# A two-helix grip on a DUF503 domain protein

## The target and its site

The target is a DUF503 domain-containing protein from Bacillota, and the sequence used here may be only one domain of it. The binder is a 92-residue minibinder.

Target sequence: MVVGVCRLQLRLPETFSLKDKRRIIKSLQDKIKARFNLSVAEVAFQEEKDLSELALAAVGTARDPVHRMFMKSLELVENDGRGEVLGVEVEWR

Starting binder sequence: HLTEKERKERELESRIDNLIILPEFIEMIKKSLPEYIVESARMVANGEASEEQAEKFKETIERRAKSIEELKERLPRVFNEIIEFKKEVEAL

This is the structural model for those sequences.
Amino acid sequence: MVVGVCRLQLRLPETFSLKDKRRIIKSLQDKIKARFNLSVAEVAFQEEKDLSELALAAVGTARDPVHRMFMKSLELVENDGRGEVLGVEVEWR
Amino acid sequence: HLTEKERKERELESRIDNLIILPEFIEMIKKSLPEYIVESARMVANGEASEEQAEKFKETIERRAKSIEELKERLPRVFNEIIEFKKEVEAL
Repeated sequence: MVVGVCRLQLRLPETFSLKDKRRIIKSLQDKIKARFNLSVAEVAFQEEKDLSELALAAVGTARDPVHRMFMKSLELVENDGRGEVLGVEVEWR
Repeated sequence: HLTEKERKERELESRIDNLIILPEFIEMIKKSLPEYIVESARMVANGEASEEQAEKFKETIERRAKSIEELKERLPRVFNEIIEFKKEVEAL
């Protein structure tokens, strides 16, 4: 059994209000959850209009499938275009 | 209960995975950046972007290109940190 956490650091360059940022972040979380069996939450920069950190978490039997879900989630965010991924970090428990 | 050595061995595995992620992340930016440039240029050429939007496109392009360079510079540094951390774990 493995437990993985992936942290995505995001910049939202075209938001002008915290309300706009929250709408985009919620949309990204919903897109990720619609495609992958992941828990998703904003874990930092909740009060910043142009920054966010999302945490993705999963339980699996092996690392490789969980790692692939994290990388596909990263790709989903990049292809969406509203958020610029500044960094990605994975931790295994 | 995990021993200190066992906790550090798990950390070593995470550090290795984070090193593996860097090339994948670099390649993802390399794929997405040309598409962003083309679309940004199309918007400017078609009069669909204000001067302010065009300046933000330029800033984003510059920052994402710089991110590739910074991520590449991190690769040897992170590799060396893993080597030093492994020595520390083996000494326990």

The site combines a target helix and neighboring strands. The helix offers Arg63, His67, Met71, Leu74, Glu75, Glu78 and Asn79. The strands offer Arg11 and the stretch from Glu84 to Trp92, and a loop adds Pro13 and Glu14. The surface is therefore greasy in the middle, with charged groups around it. The binder covers it with two helices: helix 1 lies along the target helix and the strand from Val85 to Trp92, while helix 2 reaches Arg11, Glu78 and Glu84.

No structure or outcome here is measured; the effect of each replacement is inferred from how a structure prediction model scores the interface. Each mutant is compared with the baseline, the best design so far, which at first is the starting binder. Both chains have an Arg63, so the target's residues are labeled as such.

## The start of helix 1 and its partners on helix 2

The first mutant combines glutamate 13 to aspartate with threonine 60 to leucine. In the baseline, Glu13 on helix 1 forms a salt bridge with target Arg63, and Thr60 on helix 2 only grazes target Arg11, Pro13 and Glu84. The mutant is expected to be a weaker binder, so the baseline stands. The model gives no reliable placement for the new side chains. Aspartate keeps the charge but is shorter, which may cost it reach toward target Arg63.

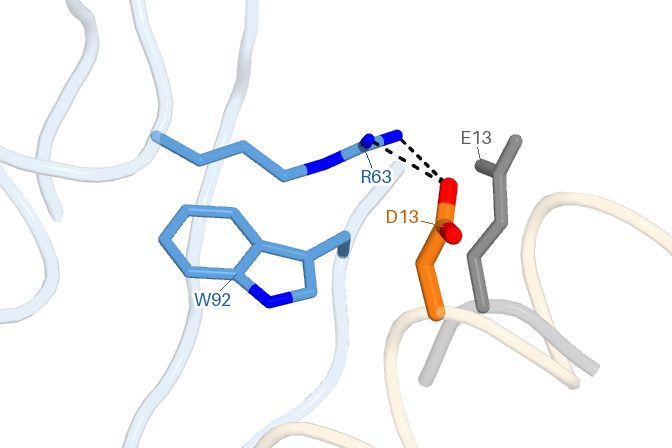
Glutamate 13 to aspartate near target Arg63 and Trp92, with the old side chain gray, the new one orange and the target's residues blue. Throughout, dashed lines are the polar contacts of just the one model drawn; only those that persist from model to model count as bonds in the text.

Next come serine 14 to aspartate and glutamate 24 to lysine, both on helix 1. Ser14 hydrogen-bonds to the backbone of target Trp92; Glu24 hydrogen-bonds to target His67 and rests on target Met71. This pair is expected to be a much weaker binder, and the baseline is kept. The new contacts cannot be read with confidence. Reversing the charge at position 24 probably removes a good partner for target His67.

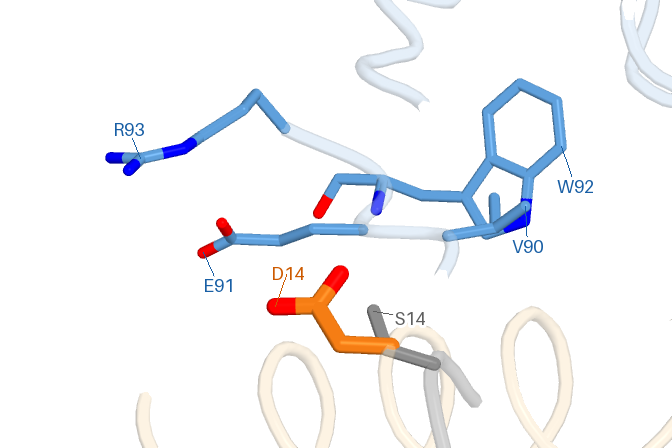
Serine 14 to aspartate, laid onto the earlier design's pose, near target Val90, Glu91, Trp92 and Arg93.

Another mutant joins serine 14 to lysine with arginine 63 to glutamate. Binder Arg63, on helix 2, forms a salt bridge with target Glu84 and lies against target Arg11, despite their like charges. The prediction is a weaker binder, and the baseline does not change. Lys14 makes only slight contact with target Val90 and Glu91, and Glu63 does little more at target Arg11 and Glu84. Asp17 also loses its hydrogen bond to target Trp92. An acid at 63 cannot keep the salt bridge with target Glu84, a likely part of the loss.

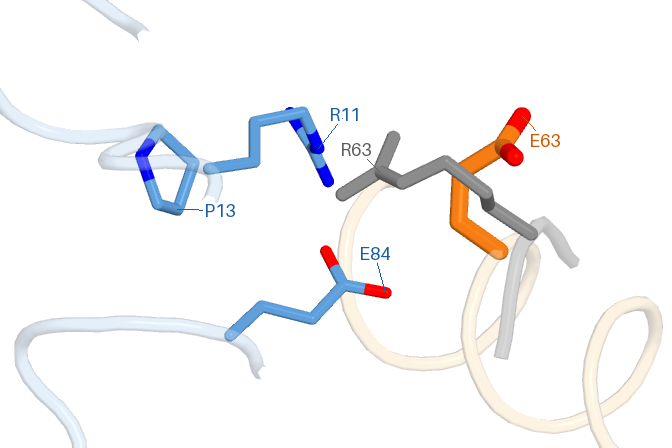
Arginine 63 to glutamate on the binder, near target Arg11, Pro13 and Glu84.

The next replacements are glutamate 13 to phenylalanine and aspartate 17 to asparagine. Glu13 has its salt bridge with target Arg63, while Asp17 hydrogen-bonds to target Trp92 and packs against it. Together they are expected to make a weaker binder, so neither is carried forward. The modelled pose is too uncertain to show what replaces those contacts. Both replacements remove a negative charge close to target Arg63, which may be the common problem.

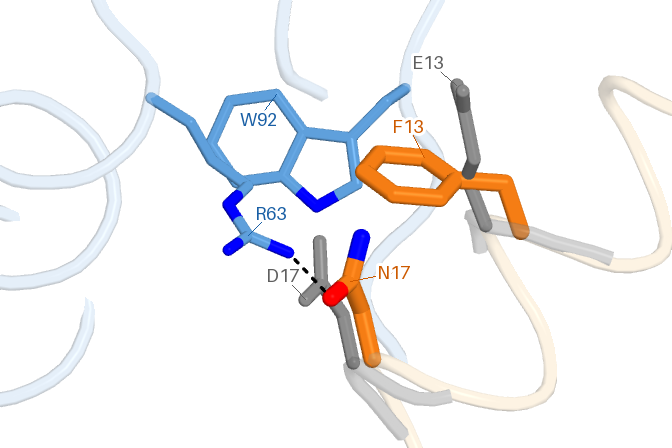
Glutamate 13 to phenylalanine and aspartate 17 to asparagine, near target Arg63 and Trp92.

## Phe25 and the charged face of helix 2

Phe25 sits midway along helix 1, against target Leu74, Val85, Leu86, Gly87 and Val88. One mutant changes phenylalanine 25 to leucine and, on helix 2, arginine 63 to lysine, where arginine holds target Glu84. It is expected to be a much weaker binder, and the baseline remains. No dependable new contacts emerge. Leucine is smaller and not aromatic, so it probably covers less of this greasy surface, though the change at 63 may contribute.

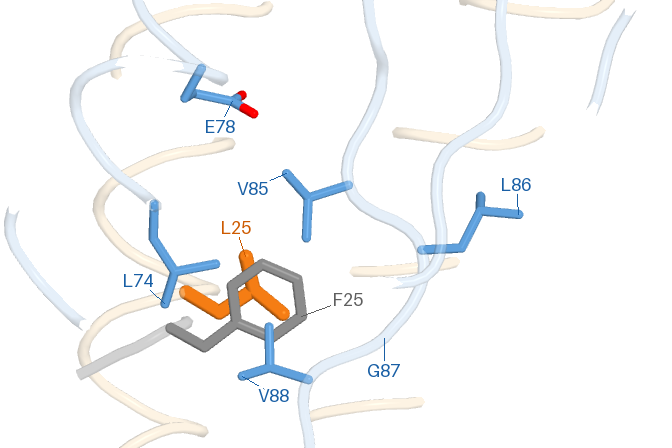
Phenylalanine 25 to leucine, near target Leu74, Glu78, Val85, Leu86, Gly87 and Val88.

On helix 2, phenylalanine 57 to leucine is paired with arginine 63 to phenylalanine. Phe57 merely brushes target Glu14; binder Arg63 has the salt bridge with target Glu84. The outcome is again a binder expected to be weaker than the baseline, which stays in place. The new side chains have no trustworthy position. Phenylalanine at 63 has no charge to offer target Glu84, a plausible reason for the drop.

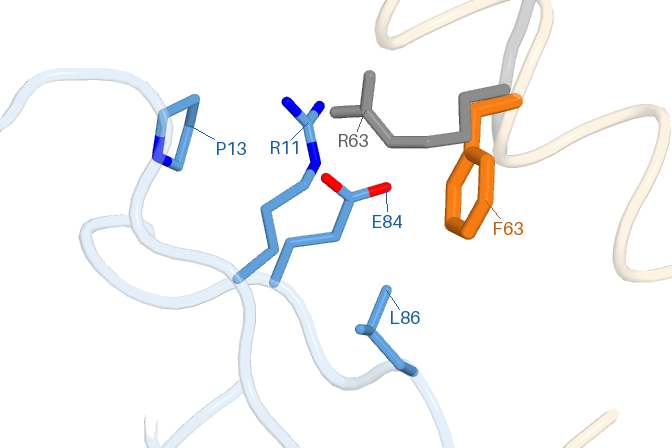
Arginine 63 to phenylalanine on the binder, near target Arg11, Pro13, Glu84 and Leu86.

Two tyrosines come next: glutamate 13 to tyrosine, at the salt bridge with target Arg63, and phenylalanine 25 to tyrosine, at the greasy strand surface. The mutant is expected to be a weaker binder, and the baseline holds. Tyr13 still packs on target Arg63, but without a salt bridge. Tyr25 hydrogen-bonds to the backbone of target Val85 and packs on that residue alone. Its added hydroxyl is polar and may suit this greasy patch less well.

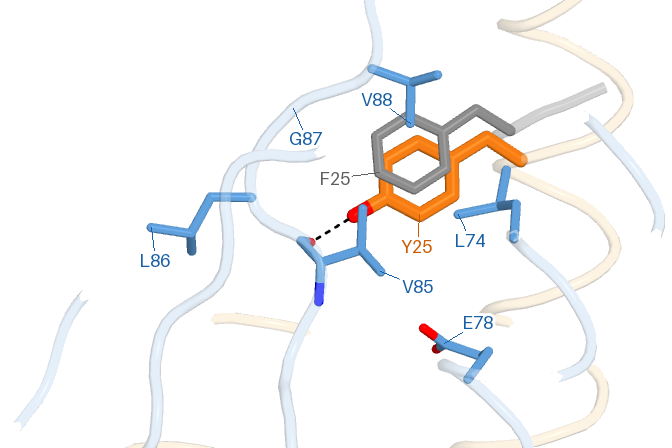
Phenylalanine 25 to tyrosine, near target Leu74, Glu78, Val85, Leu86, Gly87 and Val88.

Serine 14 to arginine is tried with glutamate 59 to lysine. Ser14 hydrogen-bonds to the backbone of target Trp92, while Glu59 on helix 2 has no steady contact. This mutant is predicted to bind about as well as the baseline, which is retained. The whole pose shifts. Arg14 skims target Val90 and Glu91, and Lys59 comes near target Glu14. Glu24 now packs on target His67, but Ile21 no longer does, and Asp17 loses its hydrogen bond to target Trp92. Gains and losses may simply offset each other.

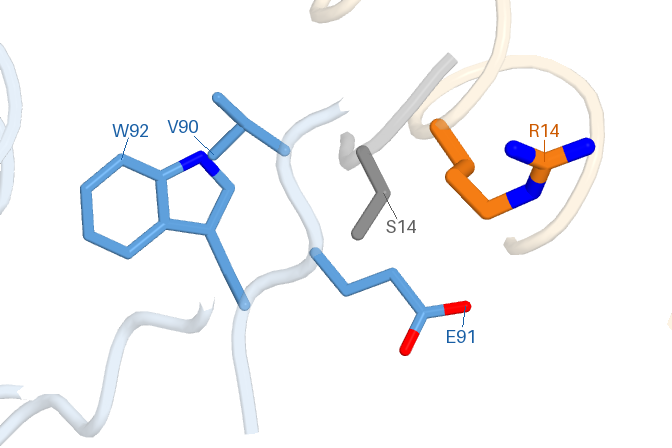
Serine 14 to arginine, near target Val90, Glu91 and Trp92.

Helix 2 then carries arginine 63 to aspartate and arginine 64 to lysine. The first arginine pairs with target Glu84; the second forms a salt bridge with target Glu78 and packs on target Glu84. No real change in binding is expected, and the baseline is kept. Asp63 exchanges one salt bridge for another, now with target Arg11, while Lys64 keeps the one with target Glu78. Preserving a charge pair at each position may explain the even result.

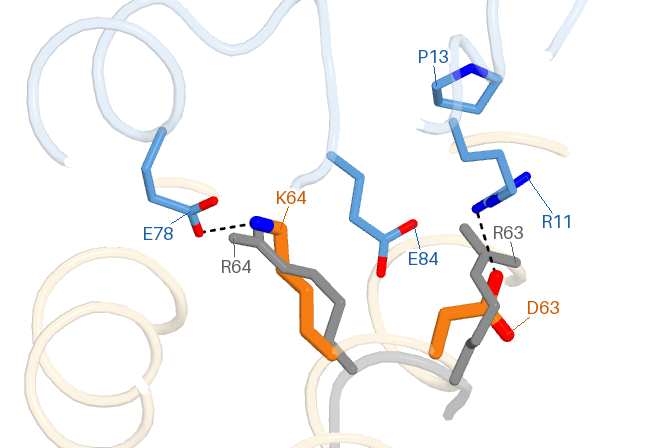
Arginine 63 to aspartate and arginine 64 to lysine on the binder, near target Arg11, Pro13, Glu78 and Glu84.

## Along helix 1, from Asn18 to Pro34

The next mutant has asparagine 18 to serine and arginine 64 to tyrosine. Asn18 packs on target Glu89 and Val90 and hydrogen-bonds to the backbone of Val90; Arg64 has its salt bridge with target Glu78. This is expected to be a much weaker binder, so both replacements are dropped. The new contacts remain unclear. Unlike lysine, tyrosine carries no positive charge for target Glu78, which may matter here, but the shorter serine at 18 is not ruled out.

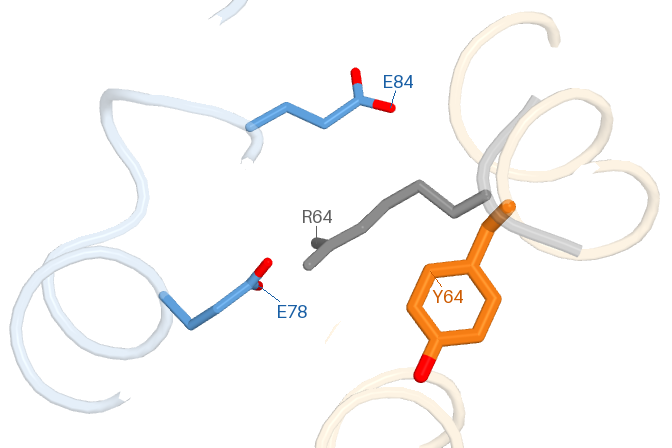
Arginine 64 to tyrosine, laid onto the earlier design's pose, near target Glu78 and Glu84.

Farther along helix 1, methionine 28 to leucine is combined with proline 34 to alanine. Met28 packs on target Leu74, Glu75 and Glu78; Pro34 has no steady contact. The mutant is expected to be a much stronger binder and becomes the new baseline, carrying both replacements. Leu28 touches the same three residues, Ala34 still touches nothing steadily, and the hydrogen bonds from Ser14 and Asp17 to target Trp92 disappear. The contacts do not explain the gain. Proline fits poorly inside a helix, so alanine may steady helix 1, but the pair leaves this open.

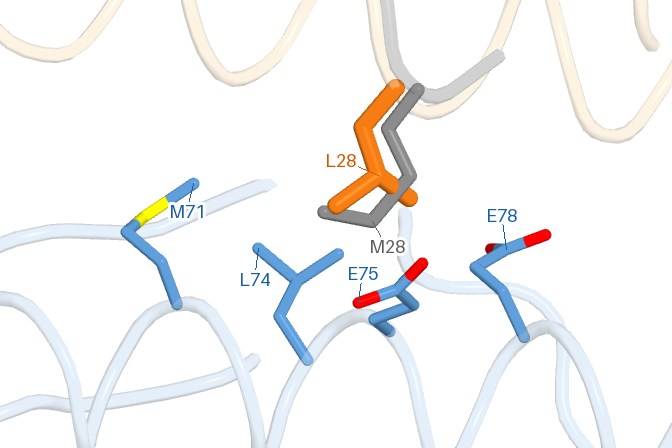
Methionine 28 to leucine, near target Met71, Leu74, Glu75 and Glu78.

## The greasy center and its charged rim

On this new baseline, phenylalanine 25 to glutamate is tested with arginine 63 to lysine. Phe25 still covers target Leu74 and Val85 through Val88, and binder Arg63 still pairs with target Glu84. The mutant is expected to be a much weaker binder, leaving the baseline as it was. Its interface is not resolved with confidence. A charged glutamate is a poor match for so greasy a surface, the likeliest reason, although lysine 63 comes with it.

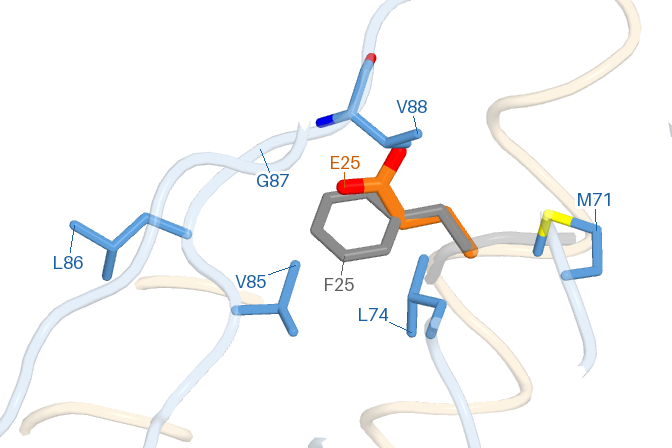
Phenylalanine 25 to glutamate, laid onto the earlier design's pose, near target Met71, Leu74, Val85, Leu86, Gly87 and Val88.

Glutamate 13 to asparagine and glutamate 24 to alanine follow. Glu13 has a salt bridge with target Arg63, and Glu24 a hydrogen bond to target His67. Much weaker binding is predicted, and the baseline survives. Asn13 hydrogen-bonds to target Arg63 and packs on it, but Ala24 only skirts target Met71. Hydrogen bonds from Ser14 and Asp17 to target Trp92 return without rescuing the prediction. Both replacements remove a negative charge, which may outweigh these gains.

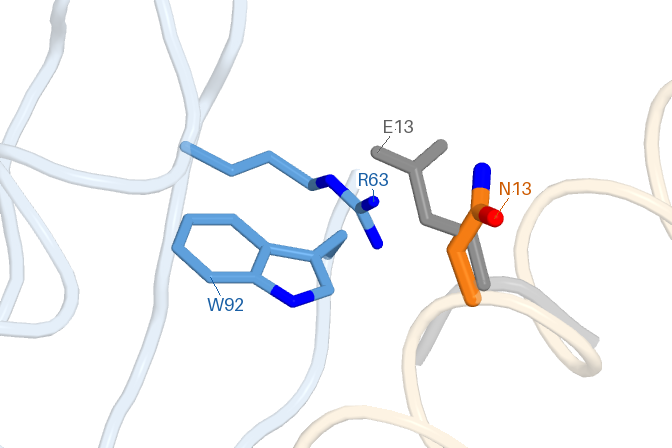
Glutamate 13 to asparagine, with the old binder laid onto the new pose, near target Arg63 and Trp92.

Glutamate 35 to serine is then paired with arginine 63 to aspartate. Glu35, on helix 1, lightly touches target Asn79; binder Arg63 has the salt bridge with target Glu84. The mutant is expected to be a much weaker binder, and the baseline carries on. Ser35 has no steady contact, and Asp63 just reaches target Arg11. Here, unlike in the earlier aspartate 63 mutant, no salt bridge with target Arg11 replaces the lost one, which may account for part of the difference.

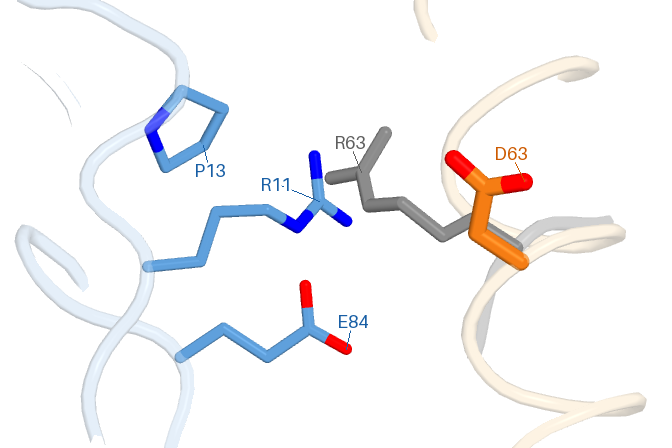
Arginine 63 to aspartate on the binder, near target Arg11, Pro13 and Glu84.

Isoleucine 21 to leucine is joined by glutamate 24 to arginine. Ile21 packs on target His67, Met71, Val88 and Val90, and Glu24 hydrogen-bonds to target His67. This pair, too, is expected to be a much weaker binder, and is set aside. Leu21 keeps only target Met71 and Val88, while Arg24 packs on Met71. Neither now has a clear contact with target His67, a possible cause.

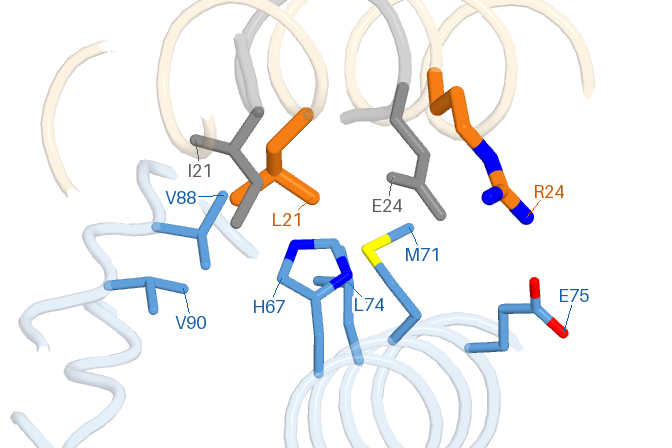
Isoleucine 21 to leucine and glutamate 24 to arginine, near target His67, Met71, Leu74, Glu75, Val88 and Val90.

The same isoleucine 21 to leucine also appears with glutamate 24 to proline, so the same packing and the same hydrogen bond to target His67 are at stake. The mutant is expected to be a weaker binder, and the baseline stays. Leu21 again keeps target Met71 and Val88, and Pro24 packs on Met71. Proline has no acid group to engage target His67, which may contribute.

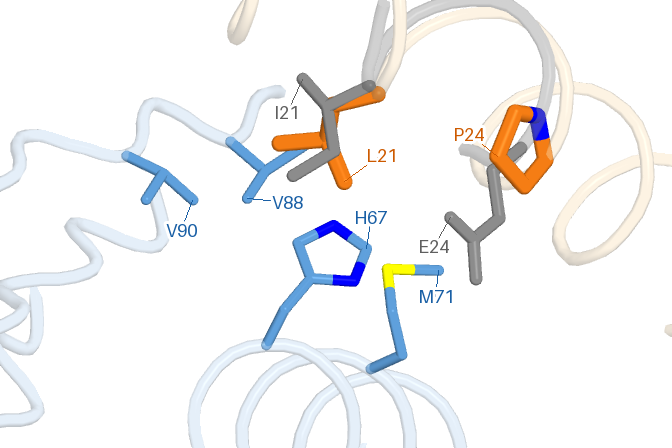
Isoleucine 21 to leucine and glutamate 24 to proline, near target His67, Met71, Val88 and Val90.

## Position 29 and the far end of helix 2

Here isoleucine 29 to leucine, on helix 1, accompanies serine 67 to threonine, on helix 2. Ile29 lightly touches target Glu78 and Val85, and Ser67 has no steady contact. The mutant is expected to be a stronger binder, so both replacements join the baseline. Leu29 packs on target Glu78; Thr67 hydrogen-bonds to target Arg11 and packs on target Leu86. Ile21 loses its packing on target Met71 and Val88, so the gain is not free. Threonine's extra methyl group may help it make greasy contact, but the two replacements are not tested apart.

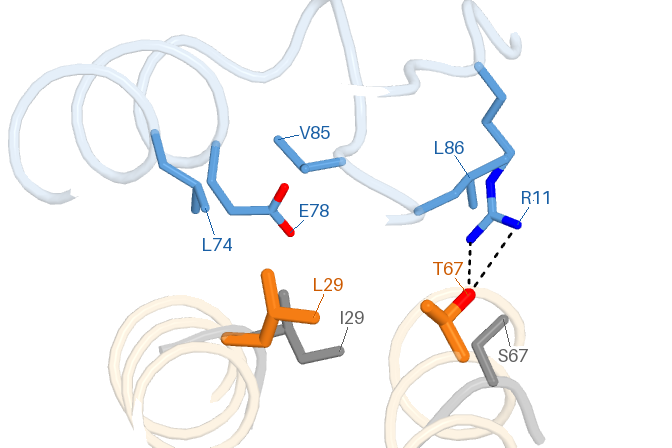
Isoleucine 29 to leucine and serine 67 to threonine, near target Arg11, Leu74, Glu78, Val85 and Leu86.

This is the best design of the run, predicted to bind far better than the starting binder. It differs by four replacements: leucine 28, leucine 29, alanine 34 and threonine 67.

Final binder sequence: HLTEKERKERELESRIDNLIILPEFIELLKKSLAEYIVESARMVANGEASEEQAEKFKETIERRAKTIEELKERLPRVFNEIIEFKKEVEAL

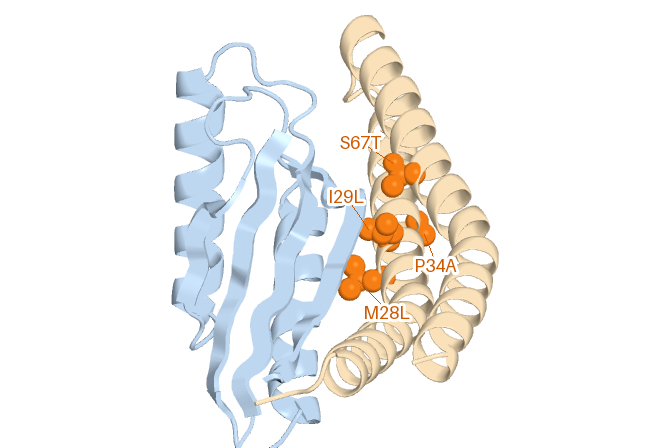
The whole final complex, with the target pale blue, the binder pale orange and the side chains that differ from the start shown as orange spheres.

## What this target wants from a binder

The predictions favor a large, greasy aromatic at the center. Phe25 covers target Leu74 and Val85 through Val88, and leucine, tyrosine and glutamate there all come with weaker predicted binding, though always beside a second replacement. Around it, leucines at 28 and 29 suit the target helix, and isoleucine at 21 is the safer choice, since leucine is tried only alongside changes at 24.

The rim calls for matched charge. Glutamate at 13 and aspartate at 17 both form salt bridges with target Arg63 in the final model, and every replacement tried at either position belongs to a weaker mutant. Glutamate at 24 serves target His67; lysine, arginine, alanine and proline all fare worse in their pairs. On helix 2, a positive residue at 64 answers target Glu78, with lysine apparently tolerated. Arginine at 63 answers target Glu84. Aspartate there gives one even result and one much weaker one, and lysine is never tested without a change at Phe25.

Threonine at 67 adds contacts with target Arg11 and Leu86, and alanine at 34 may help without touching the target. What to avoid, on these predictions, is a polar or charged group at 25, a positive charge at 24, or the loss of an acid facing target Arg63. Because the replacements come in pairs, each lesson is a lead to test one change at a time.